# Fitting a nanobody to a strand edge and acidic helices

An exposed strand backbone needs hydrogen-bond partners, nonpolar side chains need cover from water, and acidic groups are costly to bury without compensation. This site on an FeS cluster biogenesis domain-containing protein from Bacillales presents all three close together, and a 119-residue nanobody has to accommodate them at once.

Target sequence: MNSETYIDFIFARKAADSGFSQEIDSLLAELFPSKRISWYLDEKVSEGADVVIAEIKGMSPFQNEDEAIEFIEQRAGDTFWEYLQGYKIFIYPNKRGCGSCGTH

Starting nanobody: EVQLVESGGGVVQPGGSLRLSCAASGFIFDFSGMSWVRQAPGKGPEWVSSINANESEILYADSVKGRFTISRDNSKNTLYLQMNSLRPEDTALYYCAKEGMRNRTLEYSSQGTLVTVSS

Co-folded model of the target and the binder:
């Protein structure tokens, strides 16, 4: 029930004073309270917009992308959705009995 | 602004094939799930197929499984639908759509591309 989990988010807002990375860090901390999940934030400036790319990785109980999305929908607030511009989700369930997985 | 432009529709005989294309702009294509939806004359929209951003999840309506293949080329911001073994009931206006994460909402183009399968 532990899956290697990789999530990329792209967040954007109209360029403002400061603190976008700090705000995103707070949103992700509320969204993913587990200590088995961590993230790296890469802040960019693009034509009047503040942009943050979040690279999230860790171990989760998610078995597929749908489970991850359902979890996010249940926990994320309106500000998260306002900022979210795109996502990629990779879930690798820990099922070592798979005949095509891990073959050498 | 999301812009989706479909092409590749036309008139074919039953058993024929068509390949639909959808050129996308105004959003980050390779971070978005994409879908094909069709609407036959006088009917409501019917979901056809979906593909997520990293292509790890590809889904088809039962009515098209084994006949249609969805794909994407993230370097060209283009979504495709290969349609084989076409049947008269596949006749419809075909739309591509961007899939939002929240509630899996779909954002459609206004045009679509018409596929007519006629014997």
């Amino acid at each position: 029930m532990n899956s290697e989990t990789y999530i990329d988010f792209i967040f954007a807002r109209k360029a403002a004073d400061s603190g976008f990375s700090q705000e995103i860090d707070s949103l992700l901390a509320e969204l993913f309270p587990s200590k088995r999940i961590s993230w790296y934030l890469d802040e960019k400036v693009s034509e009047g917009a503040d942009v943050v790319i979040a690279e999230i990785k860790g171990m989760s109980p998610f078995q597929n992308e749908d489970e991850a999305i359902e979890f996010i929908e249940q926990r994320a607030g309106d500000t998260f959705w306002e900022y979210l511009q795109g996502y990629k989700i990779f879930i690798y369930p820990n099922k070592r009995g798979c005949g095509s997985c891990g073959t050498h | 602004e999301v812009q989706l432009v479909e092409s590749g529709g036309g008139v074919v005989q039953p058993g024929g094939s068509l390949r639909l294309s959808c050129a996308a702009s105004g959003f980050i294509f390779d971070f978005s799930g994409m879908s094909w939806v069709r609407q036959a004359p006088g009917k409501g929209p019917e979901w056809v197929s979906s593909i997520n951003a990293n292509e790890s999840e590809i889904l088809y309506a039962d009515s098209v499984k084994g006949r249609f293949t969805i794909s994407r080329d993230n370097s060209k911001n283009t979504l495709y639908l290969q349609m084989n073994s076409l049947r008269p009931e596949d006749t419809a206006l075909y739309y591509c759509a961007k899939e939002g994460m929240r509630n899996r909402t779909l954002e459609y183009s206004s045009q679509g591309t018409l596929v007519t399968v006629s014997s």

The structures and binding outcomes here are all predictions, with no measurements behind them. Numbering runs sequentially along each chain and follows no antibody scheme. Each variant is built on the best design so far and compared with it.

## The strand edge and its acidic neighbours

Is there any binding benefit from F31Y+E57K+E99D+N103S?

Prediction: None. The set is a liability.

In the starting design, binder Phe31 lies against target Asp8, Ile10, Gly86, Tyr87 and Lys88, and forms a backbone-to-backbone hydrogen bond with Tyr87. Binder Glu57 sits near the like charges of target Glu65 and Asp66, binder Asn103 makes a backbone hydrogen bond to target Glu73, and binder Glu99 has no steady partner. Lysine at 57 looks electrostatically sensible, but the variant cannot be placed reliably, and no single replacement can be blamed.

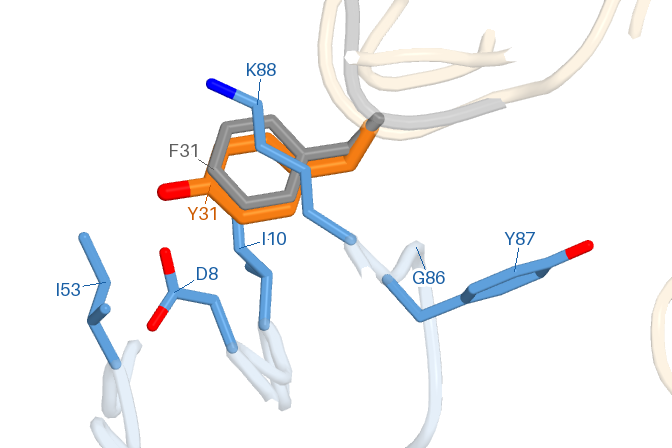
F31Y near target Ile10, Tyr87 and Lys88, with the old side chain gray, the new one orange and target residues blue. Each close-up shows one of several predicted models, with close polar atoms joined by dashes; the discussion ignores those that don't recur across predictions.

Would the N52Y variant bind less well than the starting design?

Prediction: Yes, less well.

Binder Asn52 hydrogen-bonds to Glu65 on a target helix. With tyrosine, no dependable binding geometry emerges. Its hydroxyl can also donate a hydrogen bond, but probably reaches too far to reproduce this one.

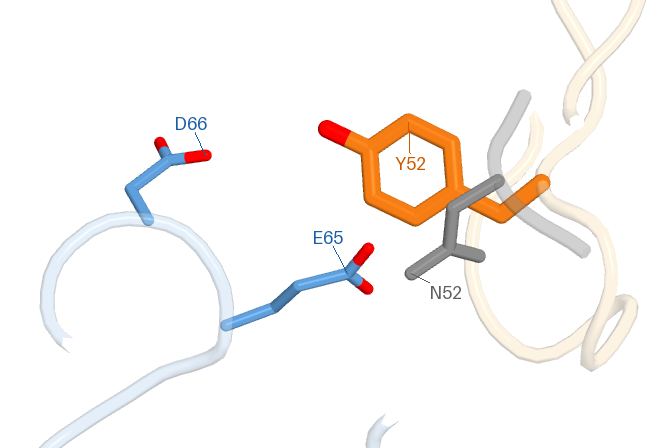
N52Y beside target Glu65 and Asp66.

Does F31P leave binding unchanged?

Prediction: No, binding goes down.

Proline has neither the broad ring that binder Phe31 lays on the target strands nor a backbone NH. Poorer packing or disturbed pairing with target Tyr87 could be responsible, though the modelled complex is too uncertain to say.

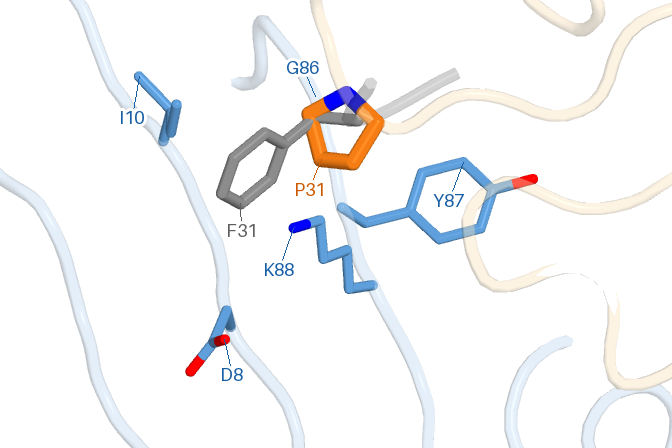
F31P laid onto the earlier design's pose, near target Ile10, Gly86 and Tyr87.

## The nonpolar patch between helices and strand

What is the best estimate for M101P: does it strengthen, weaken or preserve binding?

Prediction: It strengthens binding greatly, by this estimate.

Met101, in the binder's third loop, touches target Ile69, Ile72, Trp81, Leu84 and Tyr87. Proline keeps only Leu84 and Tyr87, so these contacts do not explain the gain. One possibility is that its ring holds the loop in a shape suited to binding. M101P is carried forward.

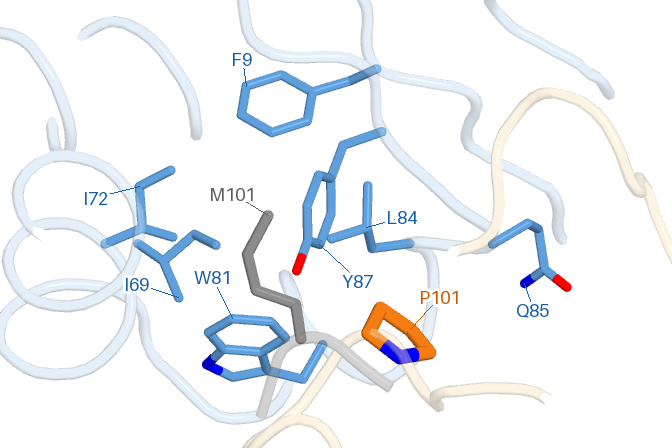
M101P among target Ile69, Ile72, Trp81, Leu84 and Tyr87.

## The strand face and its rim

Does I28F+D30G+E57N+N103D bring any binding benefit?

Prediction: None. It is a serious liability.

Beforehand, binder Ile28 rests on target Ile10, and binder Asp30 grazes target Lys88. Afterward, the nanobody has no clear position. E57N removes a negative charge near target Glu65 and Asp66, while N103D adds one near target Glu73. Repulsion there is plausible, but the replacements are not separated.

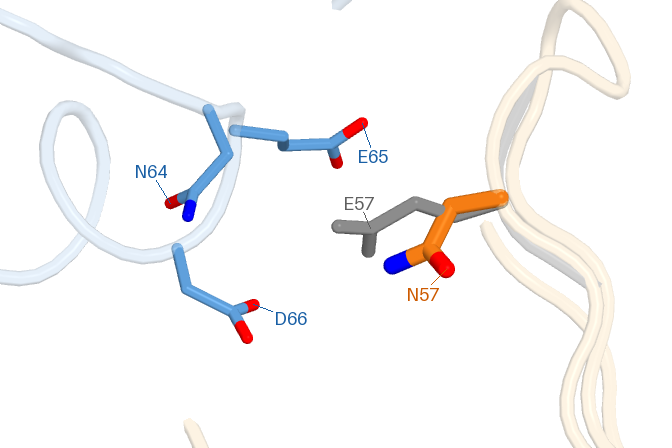
E57N superimposed on the earlier design's pose, beside target Asn64, Glu65 and Asp66.

Would the F31E variant bind less well than the best design so far?

Prediction: Yes, far less well.

Glutamate puts a negative charge where the binder's ring covers target Ile10 and approaches target Asp8. No reliable complex results, likely reflecting lost packing and perhaps repulsion.

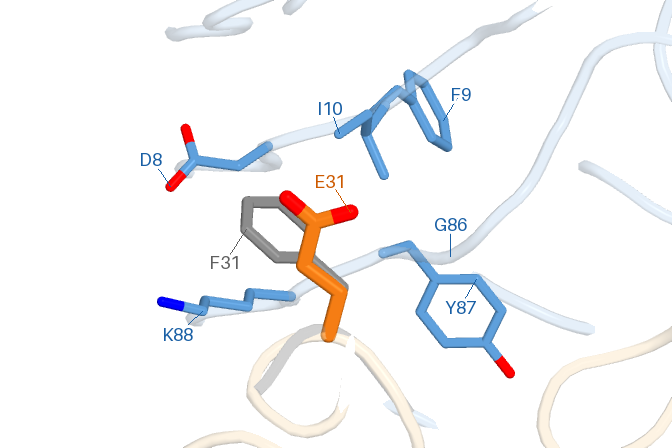
F31E laid onto the earlier design's pose, near target Asp8, Ile10 and Lys88.

Does binding stay the same with F31Q?

Prediction: No, it drops sharply.

Glutamine is close to glutamate in size but neutral, and it too leaves the docking unresolved. Charge alone therefore seems an insufficient explanation. Both variants lack the flat ring that covers target Ile10 and Gly86.

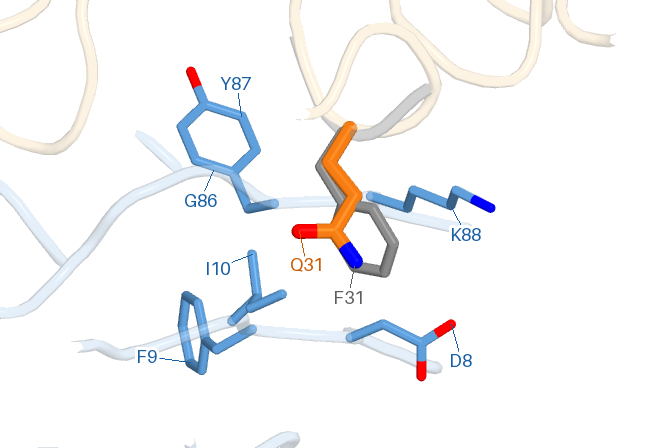
F31Q overlaid on the earlier design's pose, with target Ile10, Gly86 and Tyr87.

Is D30G expected to strengthen, weaken or preserve binding?

Prediction: It weakens binding, by this estimate.

Binder residue 30 only brushes target Lys88 before and after, so the contacts offer little explanation. Glycine may loosen the first loop, or give up a longer-range attraction to the lysine.

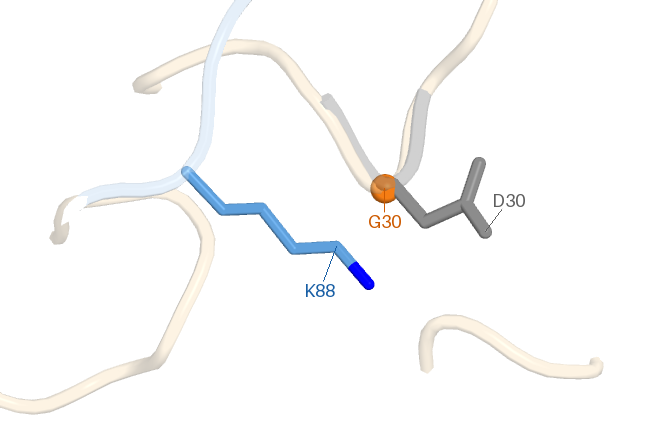
D30G next to target Lys88.

Is there anything to gain in binding from F31V?

Prediction: Nothing. It is a major liability.

Valine is nonpolar, like binder Phe31, yet the variant finds no trustworthy placement. Its short, branched side chain probably cannot span the target surface from Ile10 to Lys88. Hydrophobicity alone appears inadequate here.

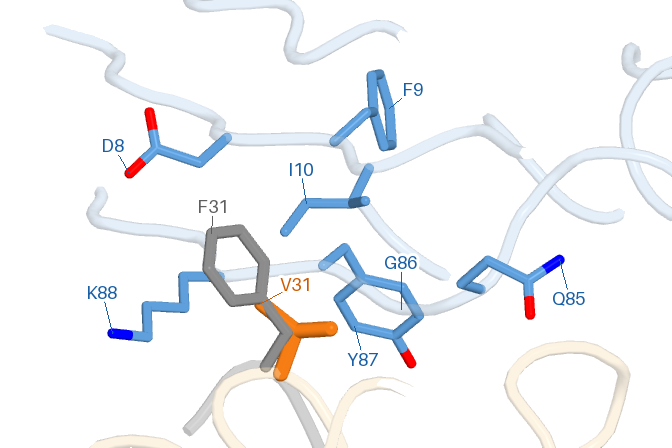
F31V with target Ile10, Gly86, Tyr87 and Lys88.

## The helical face and the second loop

Would S32E+A53T+S56Y+R104N bind less well than the best design so far?

Prediction: Yes, much less well.

Binder Ser32, Ala53 and Ser56 make only glancing contacts, whereas binder Arg104 forms a salt bridge with target Asp66 and leans on target Ile69. Asparagine lacks arginine's charge and reach, but the three enlarged side chains could also crowd the interface. The new contacts cannot be assigned with confidence.

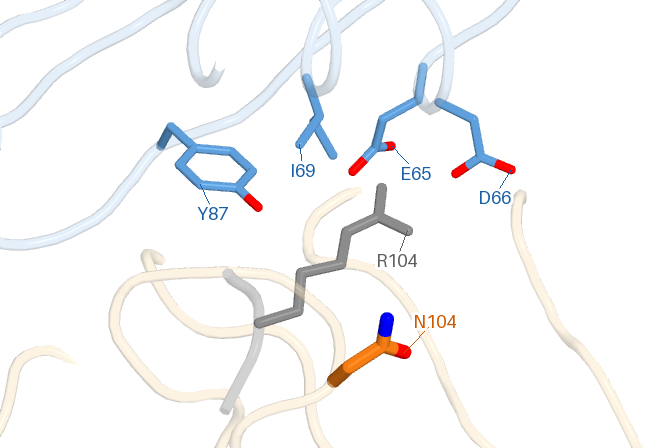
R104N laid onto the earlier design's pose, near target Asp66 and Ile69.

Does F31S+P101E+N103E+R104F leave binding unchanged?

Prediction: No, binding falls steeply.

The binder loses its ring at 31, its proline against target Leu84 and Tyr87, and its positive partner for target Asp66. It also brings two glutamates toward an acidic surface. Any of these could account for the lack of a settled complex.

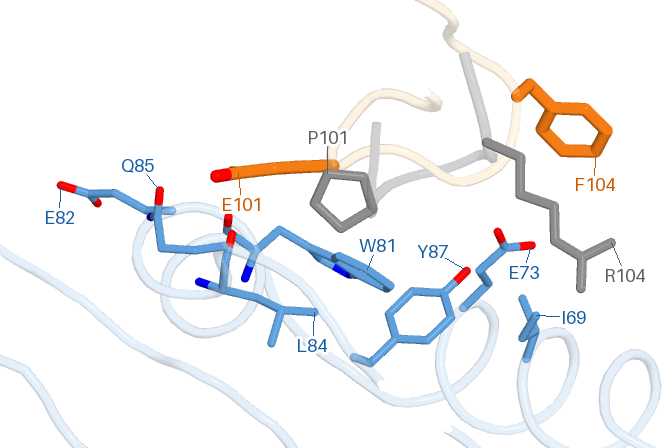
P101E+R104F overlaid on the earlier design's pose, with target Ile69, Glu73, Trp81 and Tyr87.

On balance, does N54G+P101A+R102K+N103Y strengthen, weaken or preserve binding?

Prediction: It weakens binding greatly.

Binder Asn54 hydrogen-bonds to the backbone of target Ile89 and touches Phe90. Binder Arg102 pairs with target Asp78 while lying against Trp81. Glycine removes the amide, and lysine keeps the charge without arginine's flat guanidinium group. With binder positions 101 and 103 also changed and the resulting geometry uncertain, the cause stays open.

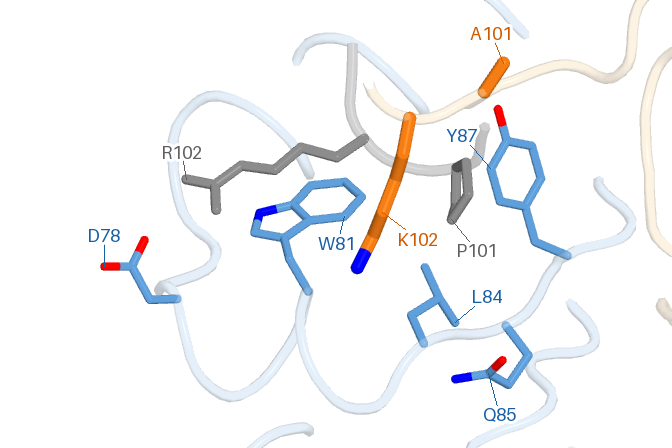
P101A+R102K superimposed on the earlier design's pose, near target Asp78, Trp81 and Leu84.

Any binding benefit from A53V+N54G+R102K+R104W?

Prediction: None. It carries a heavy cost.

Binder Pro101 stays this time, yet no convincing arrangement appears. The variant enlarges Ala53, removes the Asn54 side chain and replaces both arginines that pair with target Asp78 and Asp66. This is consistent with those polar contacts mattering, without isolating any of them.

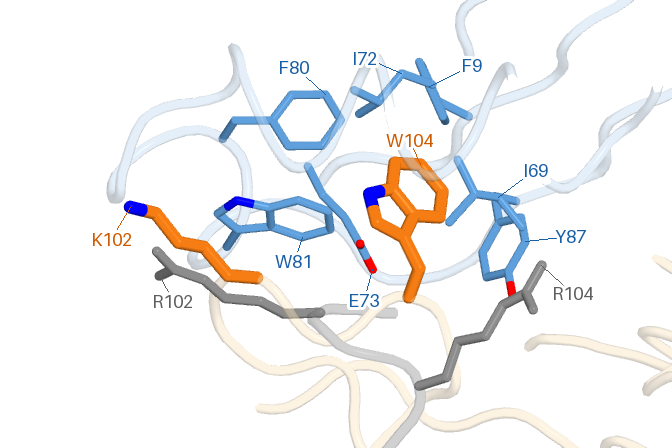
R102K+R104W with target Ile69, Glu73 and Trp81.

## The first loop and the neighbouring patch

Would I28V+F31Y+S56G+E57N bind less well than the best design so far?

Prediction: No, it would bind better.

Binder Val28 keeps the contact with target Ile10 and adds Gln85. Binder Tyr31 preserves phenylalanine's packing and the backbone bond to target Tyr87. In the second loop, Gly56 gives up faint contacts with target Glu65 and Ile89, while neutral Asn57 skims target Glu65 and Asp66, plausibly easing repulsion.

All four are carried forward, with the credit undivided. F31Y and E57N each appear in an earlier losing set, a reminder that a group's result is no verdict on each member.

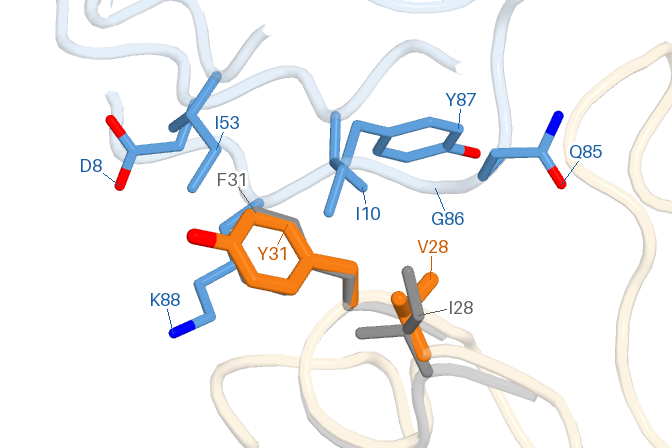
I28V+F31Y against target Ile10, Gln85, Tyr87 and Lys88.

Is binding unchanged by P101G?

Prediction: No, it goes down a long way.

The binder's packing against target Leu84 and Tyr87 gives way to marginal contact with Glu73 and Trp81. Binder Val28 also loses target Gln85, suggesting a shift beyond the replaced residue. Methionine and glycine are both more flexible than proline, and both fare much worse, which supports a role for loop restraint. Pro101 stays.

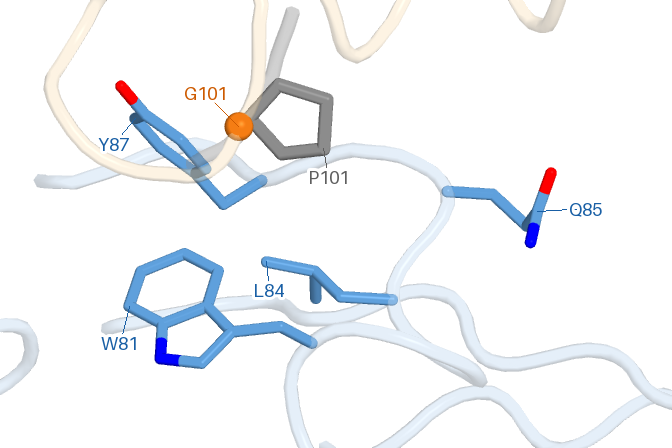
P101G near target Trp81, Leu84, Gln85 and Tyr87.

What is the best estimate for V28F: stronger, weaker or similar binding?

Prediction: Stronger, by this estimate.

Binder Phe28 meets the same target residues as valine, Ile10 and Gln85, and may cover them more fully. The predicted gain comes even though binder Tyr31 loses its contact with target Asp8. V28F is kept.

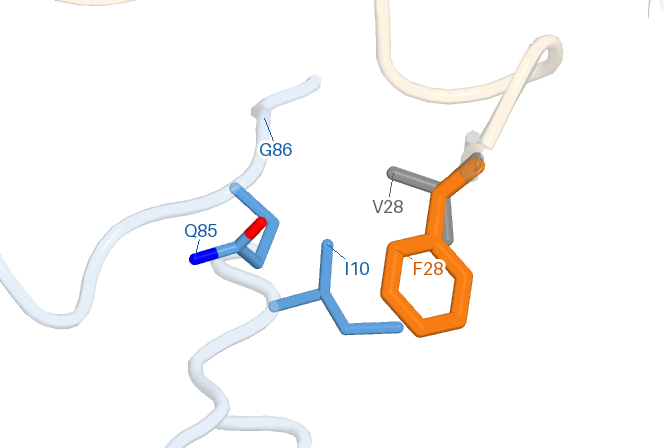
V28F beside target Ile10, Gln85 and Gly86.

## The whole interface

The best design overall carries I28F+F31Y+S56G+E57N+M101P. Its interface is modelled with confidence, and it is predicted to bind far better than the start.

Final nanobody: EVQLVESGGGVVQPGGSLRLSCAASGFFFDYSGMSWVRQAPGKGPEWVSSINANEGNILYADSVKGRFTISRDNSKNTLYLQMNSLRPEDTALYYCAKEGPRNRTLEYSSQGTLVTVSS

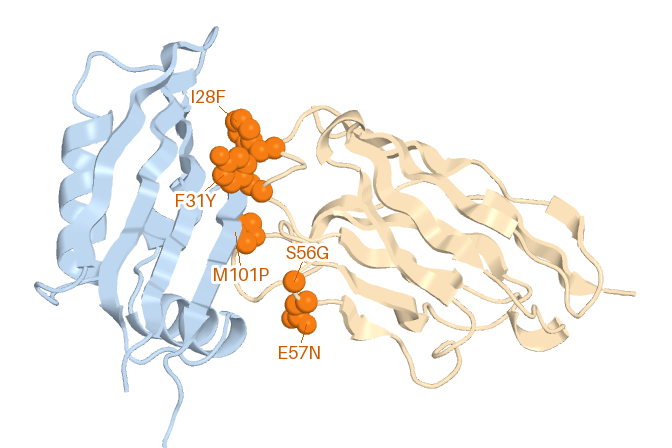
The final complex, with the target pale blue, the binder pale orange and side chains that differ from the start as orange spheres.

On the target's strands, the predictions favor aromatic binder residues: phenylalanine at 28 over target Ile10 and Gln85, and tyrosine or phenylalanine at 31, with its backbone paired to target Tyr87. Against target Leu84 and Tyr87, they strongly favor proline at binder position 101.

Around this core, the favored designs keep binder Asn52 and Asn54 for hydrogen bonds to target Glu65 and Ile89, and binder Asn103 for its backbone bond to target Glu73. Binder Arg102 and Arg104 complement target Asp78 and Asp66. Of these polar positions, only 52 is tested alone, and the case for glycine at 56 and a neutral residue at 57 also rests on a combined variant.

The predictions argue against giving up the ring at binder position 31, putting bulky tyrosine at 52, or placing glycine at 30 or 101. More tentatively, they discourage adding negative charge opposite the target's acidic helices.